The target is a sulfur transfer protein involved in thiamine biosynthesis, from Anoxybacillus.

Target sequence: MRCIINGEMIDLPAHIRTVAQLLHHFHIHEKIAIVEINMEIIPKAHYGHKQIADGDRIEIVHFVGGG

Starting nanobody, numbered sequentially rather than by an antibody scheme: QVQLVESGGGPVEAGGSLRLSCAASGRTDSIRYMAWFRQAPGKEREFLSVLLWRIDYTSIADSVKGRFTMSRDPAKITVYLQMNGLKPEDTAVYYCAATLRRISLSETIESGADDWGQGTQVTVSS

Every structure and binding outcome here is a computed prediction, not a measurement.

## Variant 1

Does Y57M + S59T + R102N in the nanobody compromise recognition of the target? Yes, predicted recognition suffers, so the starting design remains the incumbent.

In CDR3, R102 forms a salt bridge with target E59 and lies against N6 and G7. The shorter, neutral asparagine reaches only N6. In CDR2, M57 preserves the tyrosine's contacts, but T59 loses target I34. The missing charge is a plausible cause, though not an isolated one.

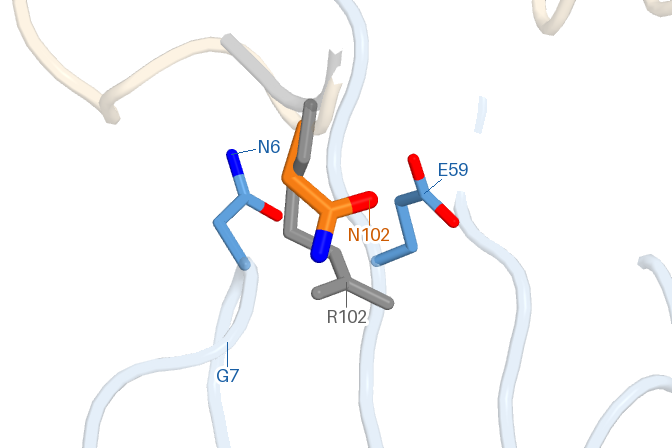
R102N beside target N6, G7 and E59, with the old side chain gray, the new one orange and target residues blue. In every panel, a dashed line is a polar contact in that particular model; the description keeps to bonds found in a majority of the models.

## Variant 2

Would Y57T + I103V outcompete the incumbent for the target? No, it is predicted to lose badly.

The binder's Y57 ring spans target I34 and I41, whereas threonine meets only I41. V103 retains the backbone hydrogen bond to target N6, so poorer coverage of the hydrophobic patch is the likelier cost.

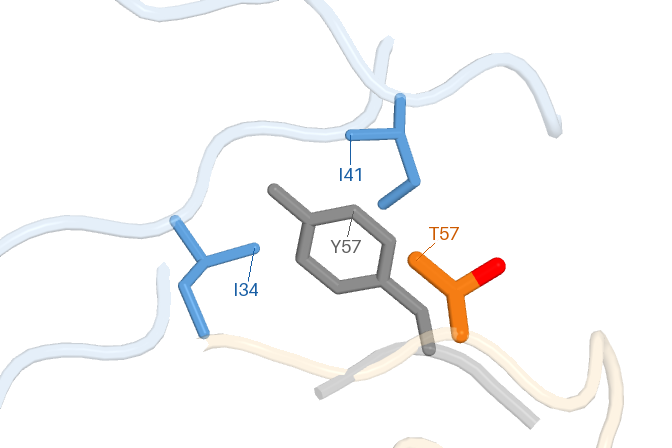
Y57T beside target I34 and I41.

## Variant 3

How does I55P + S59T stack up against the incumbent on binding? It is modelled to fall behind.

Proline still meets target I41, but T59 again loses target I34, and the binder's R54 gives up its salt bridge to E36 and contact with M39. Proline's constrained backbone may reposition its neighbor.

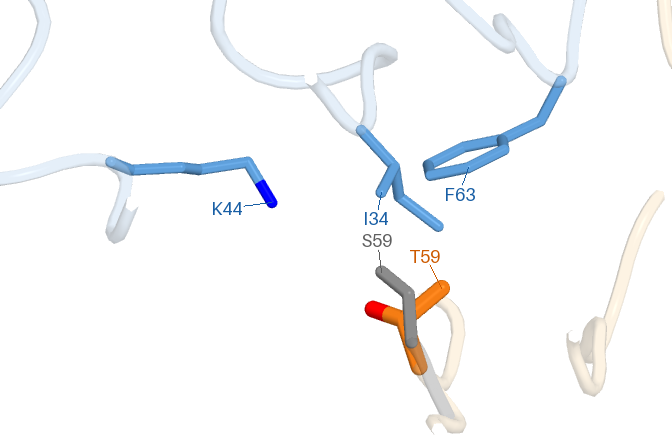
S59T beside target I34, K44 and F63.

## Variant 4

What does I103L + L105I do to binding? It strengthens predicted binding, and this variant becomes the incumbent.

L103 keeps the backbone bond to target N6. Isoleucine, branching closer to the backbone, lets binder position 105 trade target I5 and N6 for I28 while holding F26 and I60, perhaps a better hydrophobic fit. Elsewhere, binder D62 gains a salt bridge with target K31, and binder E110 meets target V64.

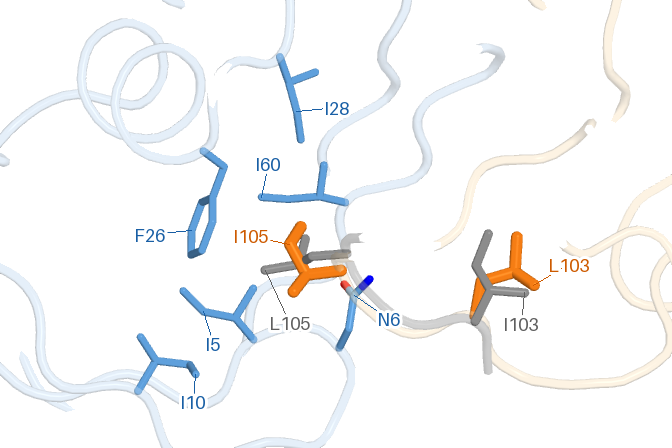
L105I + I103L among target I5, N6, I10, F26, I28 and I60.

## Variant 5

Is binding worse or better with L103Y + I105Y? Far worse, by prediction.

Y103 loses the bond to target N6, and Y105 holds only target F26, giving up I28, I60 and the backbone bond to H62. The binder shifts, shedding contacts with target F63 and V64. The rings are probably too bulky together.

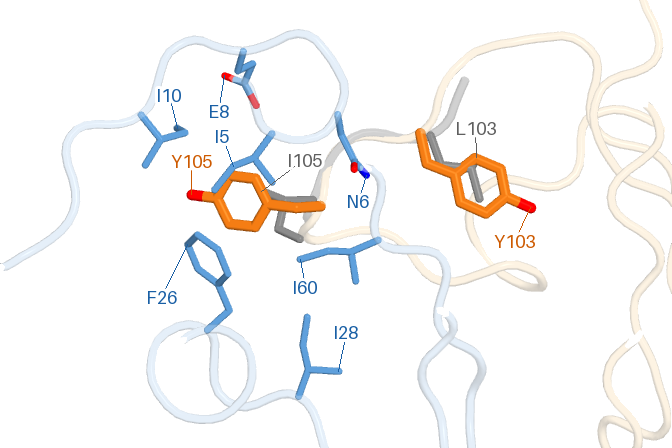
I105Y + L103Y among target I5, N6, E8, I10, F26, I28 and I60.

## Variant 6

Does Y33F + S59G + E110R compromise recognition? Yes, predicted recognition deteriorates sharply.

In the incumbent, Y33 rests on target V61, S59 on target I34 and F63, and E110 on target V64, with a backbone bond to F63. The swaps remove hydroxyls and reverse a charge, but the variant cannot be placed reliably, so no contact explains the loss.

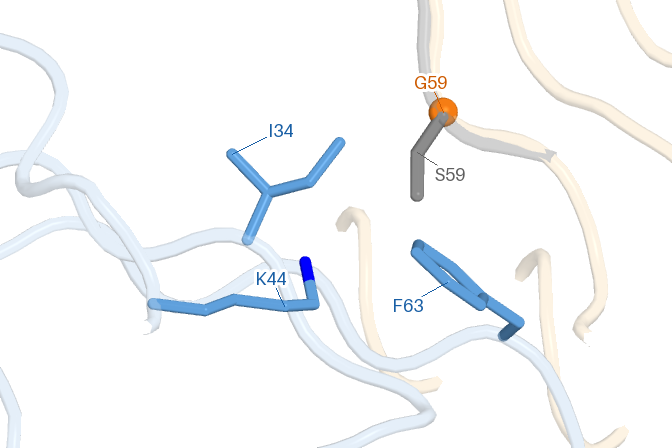
S59G, laid onto the earlier design's pose, near target I34, K44 and F63.

## Variant 7

Would Y33H + I55T + S106D outcompete the incumbent? Yes, it is predicted to, and all three swaps carry forward.

Smaller, more polar H33 and T55 still touch target V61 and I41, respectively. Binder S106 only grazes target H62, and its replacement finds no lasting partner. These contacts do not explain the gain.

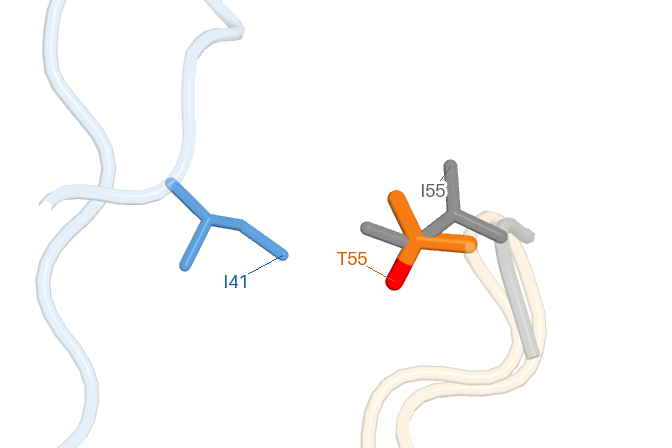
I55T beside target I41.

## Variant 8

How does R54S + S59G + I105F compare with the incumbent? It lands far behind in computed binding.

Serine cannot replace R54's salt bridge to target E36, and G59 loses target F63 and only skims I34. F105 keeps target F26 but exchanges I60 for I5 and N6. Binder H33, F47 and V50 also lose contacts, suggesting widespread damage that a new backbone bond to target H62 cannot offset.

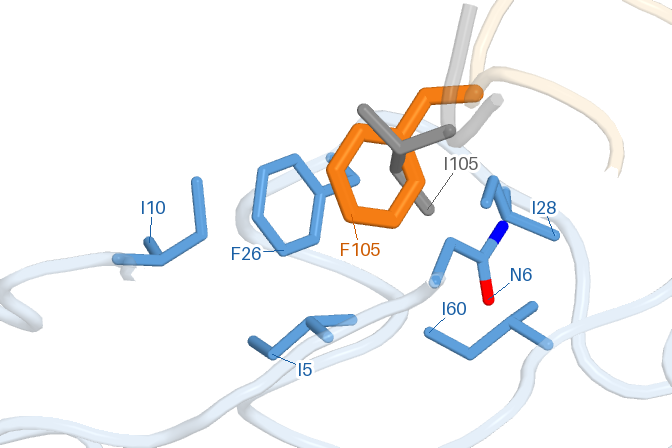
I105F among target I5, N6, I10, F26, I28 and I60.

## Variant 9

What does H33Y + T55I + D106Y do to binding? It weakens modelled binding.

The restored Y33 and I55 keep target V61 and I41, while Y106 merely brushes target F26 and H62. Binder I105 even picks up target I28. The result echoes variant 7, again without an evident cause in the contacts.

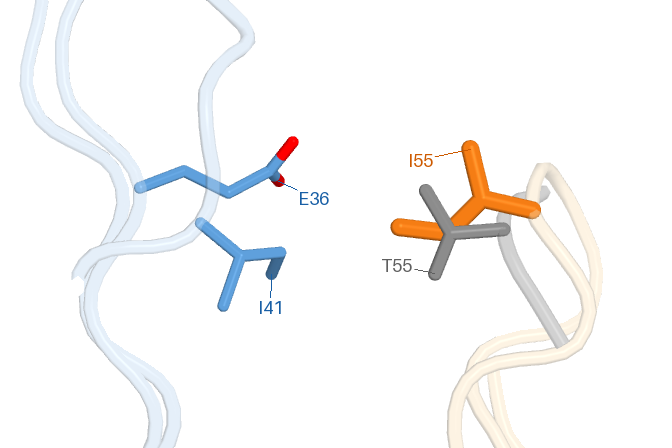
T55I beside target E36 and I41.

## Variant 10

Is binding worse or better with R102Q + T108S? Neither; the prediction is about level, and the incumbent stays.

Q102 replaces the salt bridge to target E59 with a hydrogen bond. S108 keeps threonine's contacts and bonds to the backbone of target G65. Binder D106 gains a backbone bond to target G67 as I109 loses its own to target F63. Gains and losses may cancel.

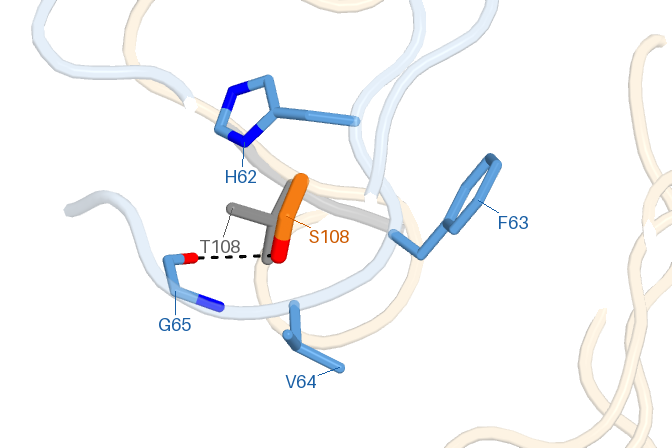
T108S beside target H62, F63, V64 and G65.

## Variant 11

Does L52Y + Y57D + E107L compromise recognition? Yes, severely, according to the prediction.

The incumbent's L52 and Y57 cover target I34, with Y57 extending to target I41, while its E107 hardly engages. The variant has no dependable placement, but adding bulk and a carboxylate at that greasy patch is plausibly costly.

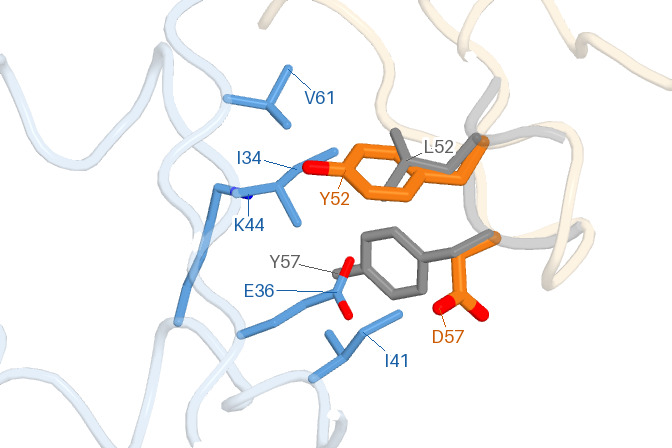
L52Y + Y57D, laid onto the earlier design's pose, near target I34, E36, I41, K44 and V61.

## Variant 12

Would S59Y + S104T + E107N outcompete the incumbent? No, it is expected to lose by a wide margin.

Binder S104 and E107 make only glancing contact, whereas S59 nestles against target I34 and F63. Tyrosine keeps only I34, and the binder slides, losing contacts with target I41 and V64. Position 59 probably lacks room for a ring.

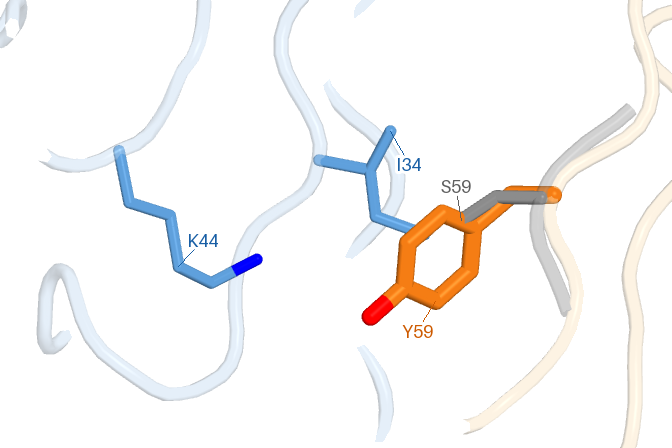
S59Y near target I34 and K44, with the old binder laid onto the new pose.

## Variant 13

How does D56G + T99V + I109V stack up against the incumbent? It comes out ahead in predicted binding and takes over as incumbent.

The shorter V109 gives up target V61 but still lies against F63 and pairs its backbone with target H62 and F63. Binder positions 56 and 99 have no persistent target contact before or after. They might affect loop shape, but the contacts leave the gain unexplained.

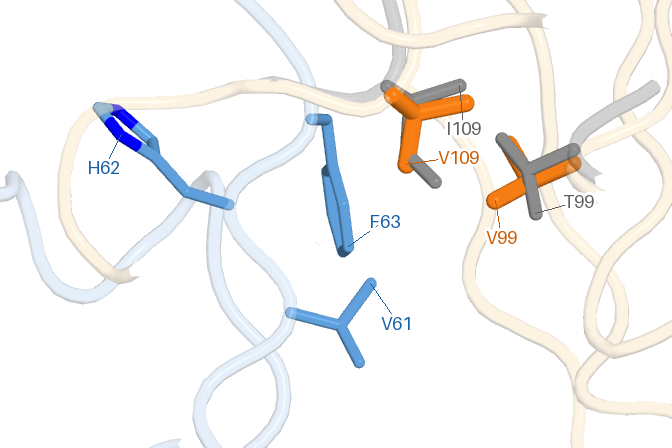
I109V + T99V with target V61, H62 and F63.

## Variant 14

What does I105S + T108V + E110Y do to binding? It greatly weakens predicted binding.

Polar S105 abandons target F26 and I60, and the binder docks differently. V108 moves from target H62, F63 and V64 to I5 and F26, while Y110 loses the backbone bond to target F63. Removing the hydrophobic anchor may let CDR3 slip out of register.

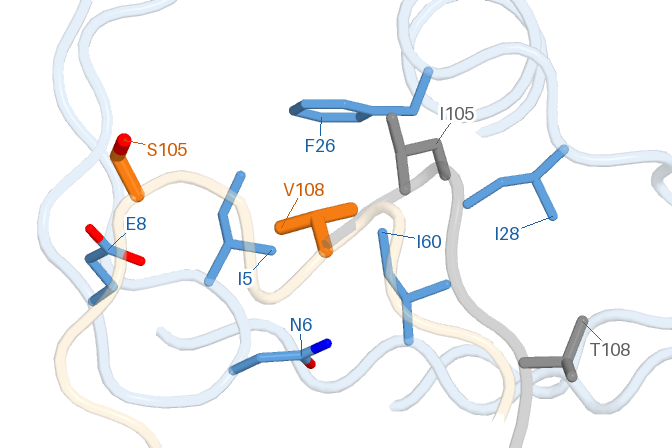
T108V + I105S near target I5, N6, E8, F26, I28 and I60, with the old binder laid onto the new pose.

## Variant 15

Is binding worse or better with Y57E + R102S? Worse, as modelled.

E57 keeps target I41 but loses I34. S102 lets go of target N6, G7 and E59. Unlike the glutamine of variant 10, serine seems too short to reach E59, though either swap could be responsible.

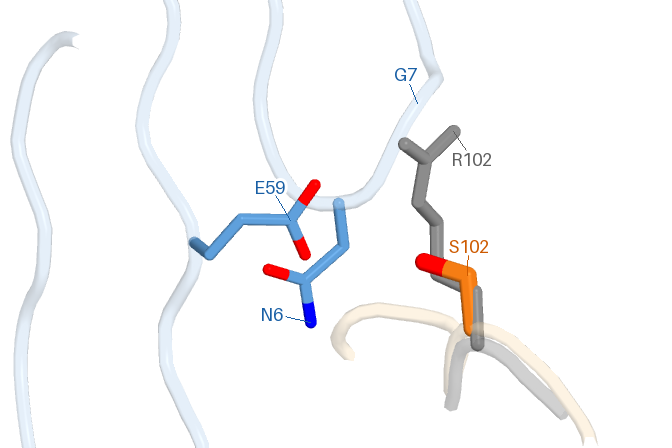
R102S beside target N6, G7 and E59.

## Variant 16

Does H33F + G56D + V109I compromise recognition? Yes, the predicted loss is large.

F33 still touches target V61, I109 regains it, and binder D56 stays uninvolved, so the contacts offer no explanation. Because D56 and I109 both belong to earlier incumbents, suspicion falls on F33, which lacks the polar groups of histidine and tyrosine.

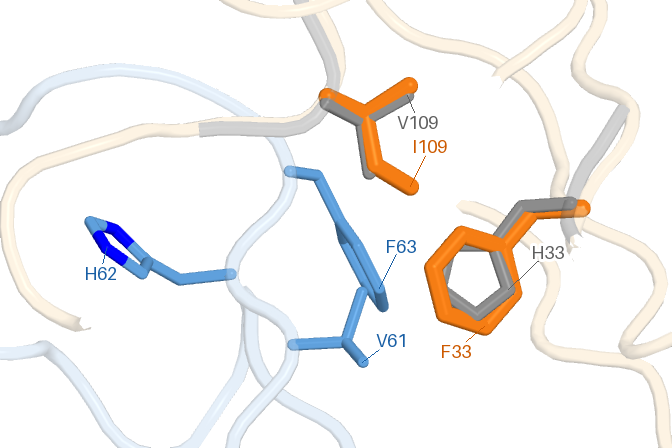
V109I + H33F beside target V61, H62 and F63.

## Variant 17

Would H33F + I105L + V109I outcompete the incumbent? No, it is computed to trail far behind.

L105 adds target I5 and N6 to F26 and I60, and binder F33 and I109 both meet target V61. More contact evidently need not help. L105 and I109 are starting residues, so F33 is again the suspect, although it is never tested alone.

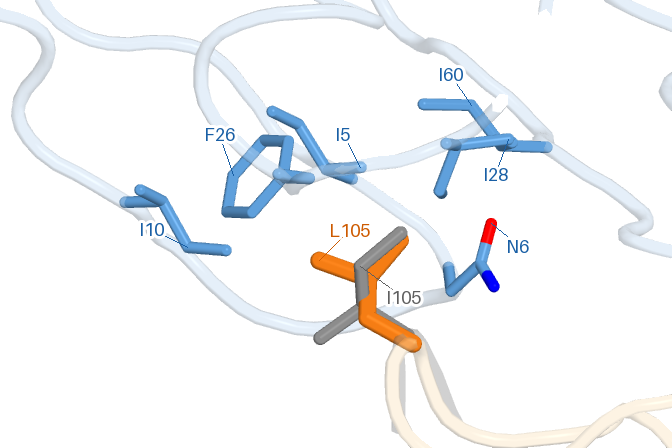
I105L among target I5, N6, I10, F26, I28 and I60.

## Variant 18

How does R54G + Y57L fare against the incumbent? It falls behind in predicted binding.

Glycine erases R54's salt bridge to target E36, along with its contact and hydrogen bond with target M39. L57 still spans target I34 and I41, although binder T55 loses I41. The missing arginine looks like the larger cost.

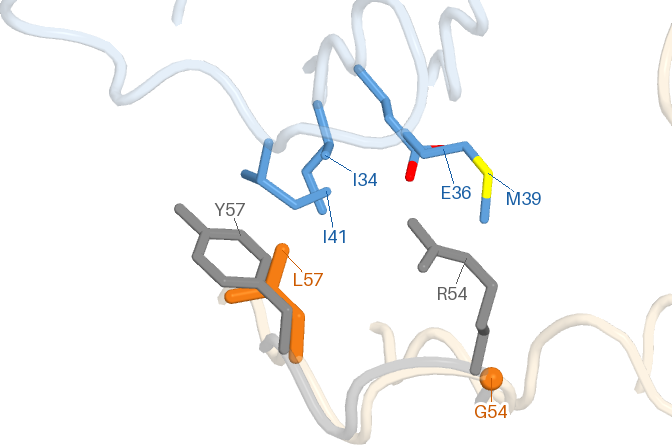
Y57L + R54G beside target I34, E36, M39 and I41.

## Variant 19

What does L52D + I105L + E110M do to binding? It sharply reduces computed binding.

D52 leaves target I34 for I41, setting a charge against a nonpolar side chain. L105 regains target I5, N6 and a backbone bond to H62, but binder M110 and V109 both lose their backbone bonds to target F63. The misplaced charge and frayed pairing may each contribute.

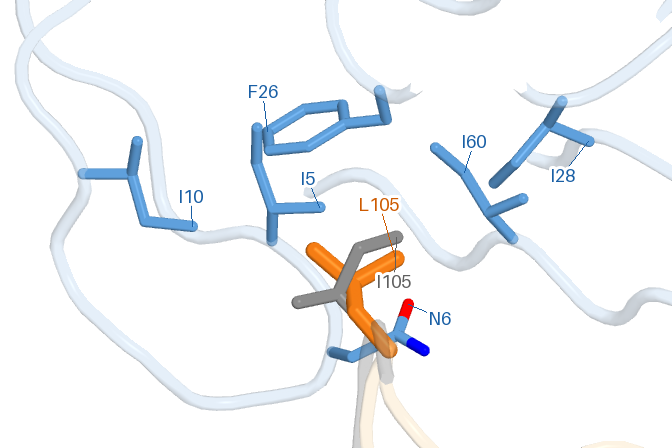
I105L among target I5, N6, I10, F26, I28 and I60.

## What this target wants

The best design is variant 13, carrying Y33H + I55T + D56G + T99V + I103L + L105I + S106D + I109V. It is predicted to bind far better than the start, with a confidently modelled interface.

Final sequence: QVQLVESGGGPVEAGGSLRLSCAASGRTDSIRHMAWFRQAPGKEREFLSVLLWRTGYTSIADSVKGRFTMSRDPAKITVYLQMNGLKPEDTAVYYCAAVLRRLSIDETVESGADDWGQGTQVTVSS

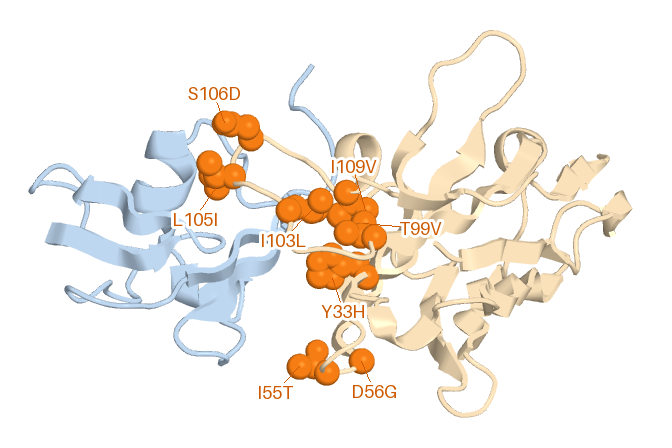
The final complex, with the target pale blue, the binder pale orange and side chains that differ from the start as orange spheres.

The predictions favor a CDR3 whose backbone pairs with target H62 and F63 through positions 109 and 110, and bonds to target N6 through 103. They favor a branched aliphatic residue at 105, isoleucine in the best design, against target F26 and I60. Position 102 appears to need a long hydrogen-bond donor, arginine or glutamine, for target E59, while 108 accepts threonine or serine.

In CDR2, they favor L52 and Y57 over target I34 and I41, R54 opposite target E36, and a small serine at 59. Binder F47 and V50 cover target F63, and binder D62 pairs with target K31. In CDR1, a ring with a polar group, such as histidine, seems to suit position 33 beside target V61.

Since the swaps come in groups, the warnings are inferences too. The predictions argue against acidic residues at binder positions 52 and 57, rings at 59 and 105, serine at 105, phenylalanine at 33, short side chains at 54 and 102, and replacements of E110 that disturb backbone pairing with the target.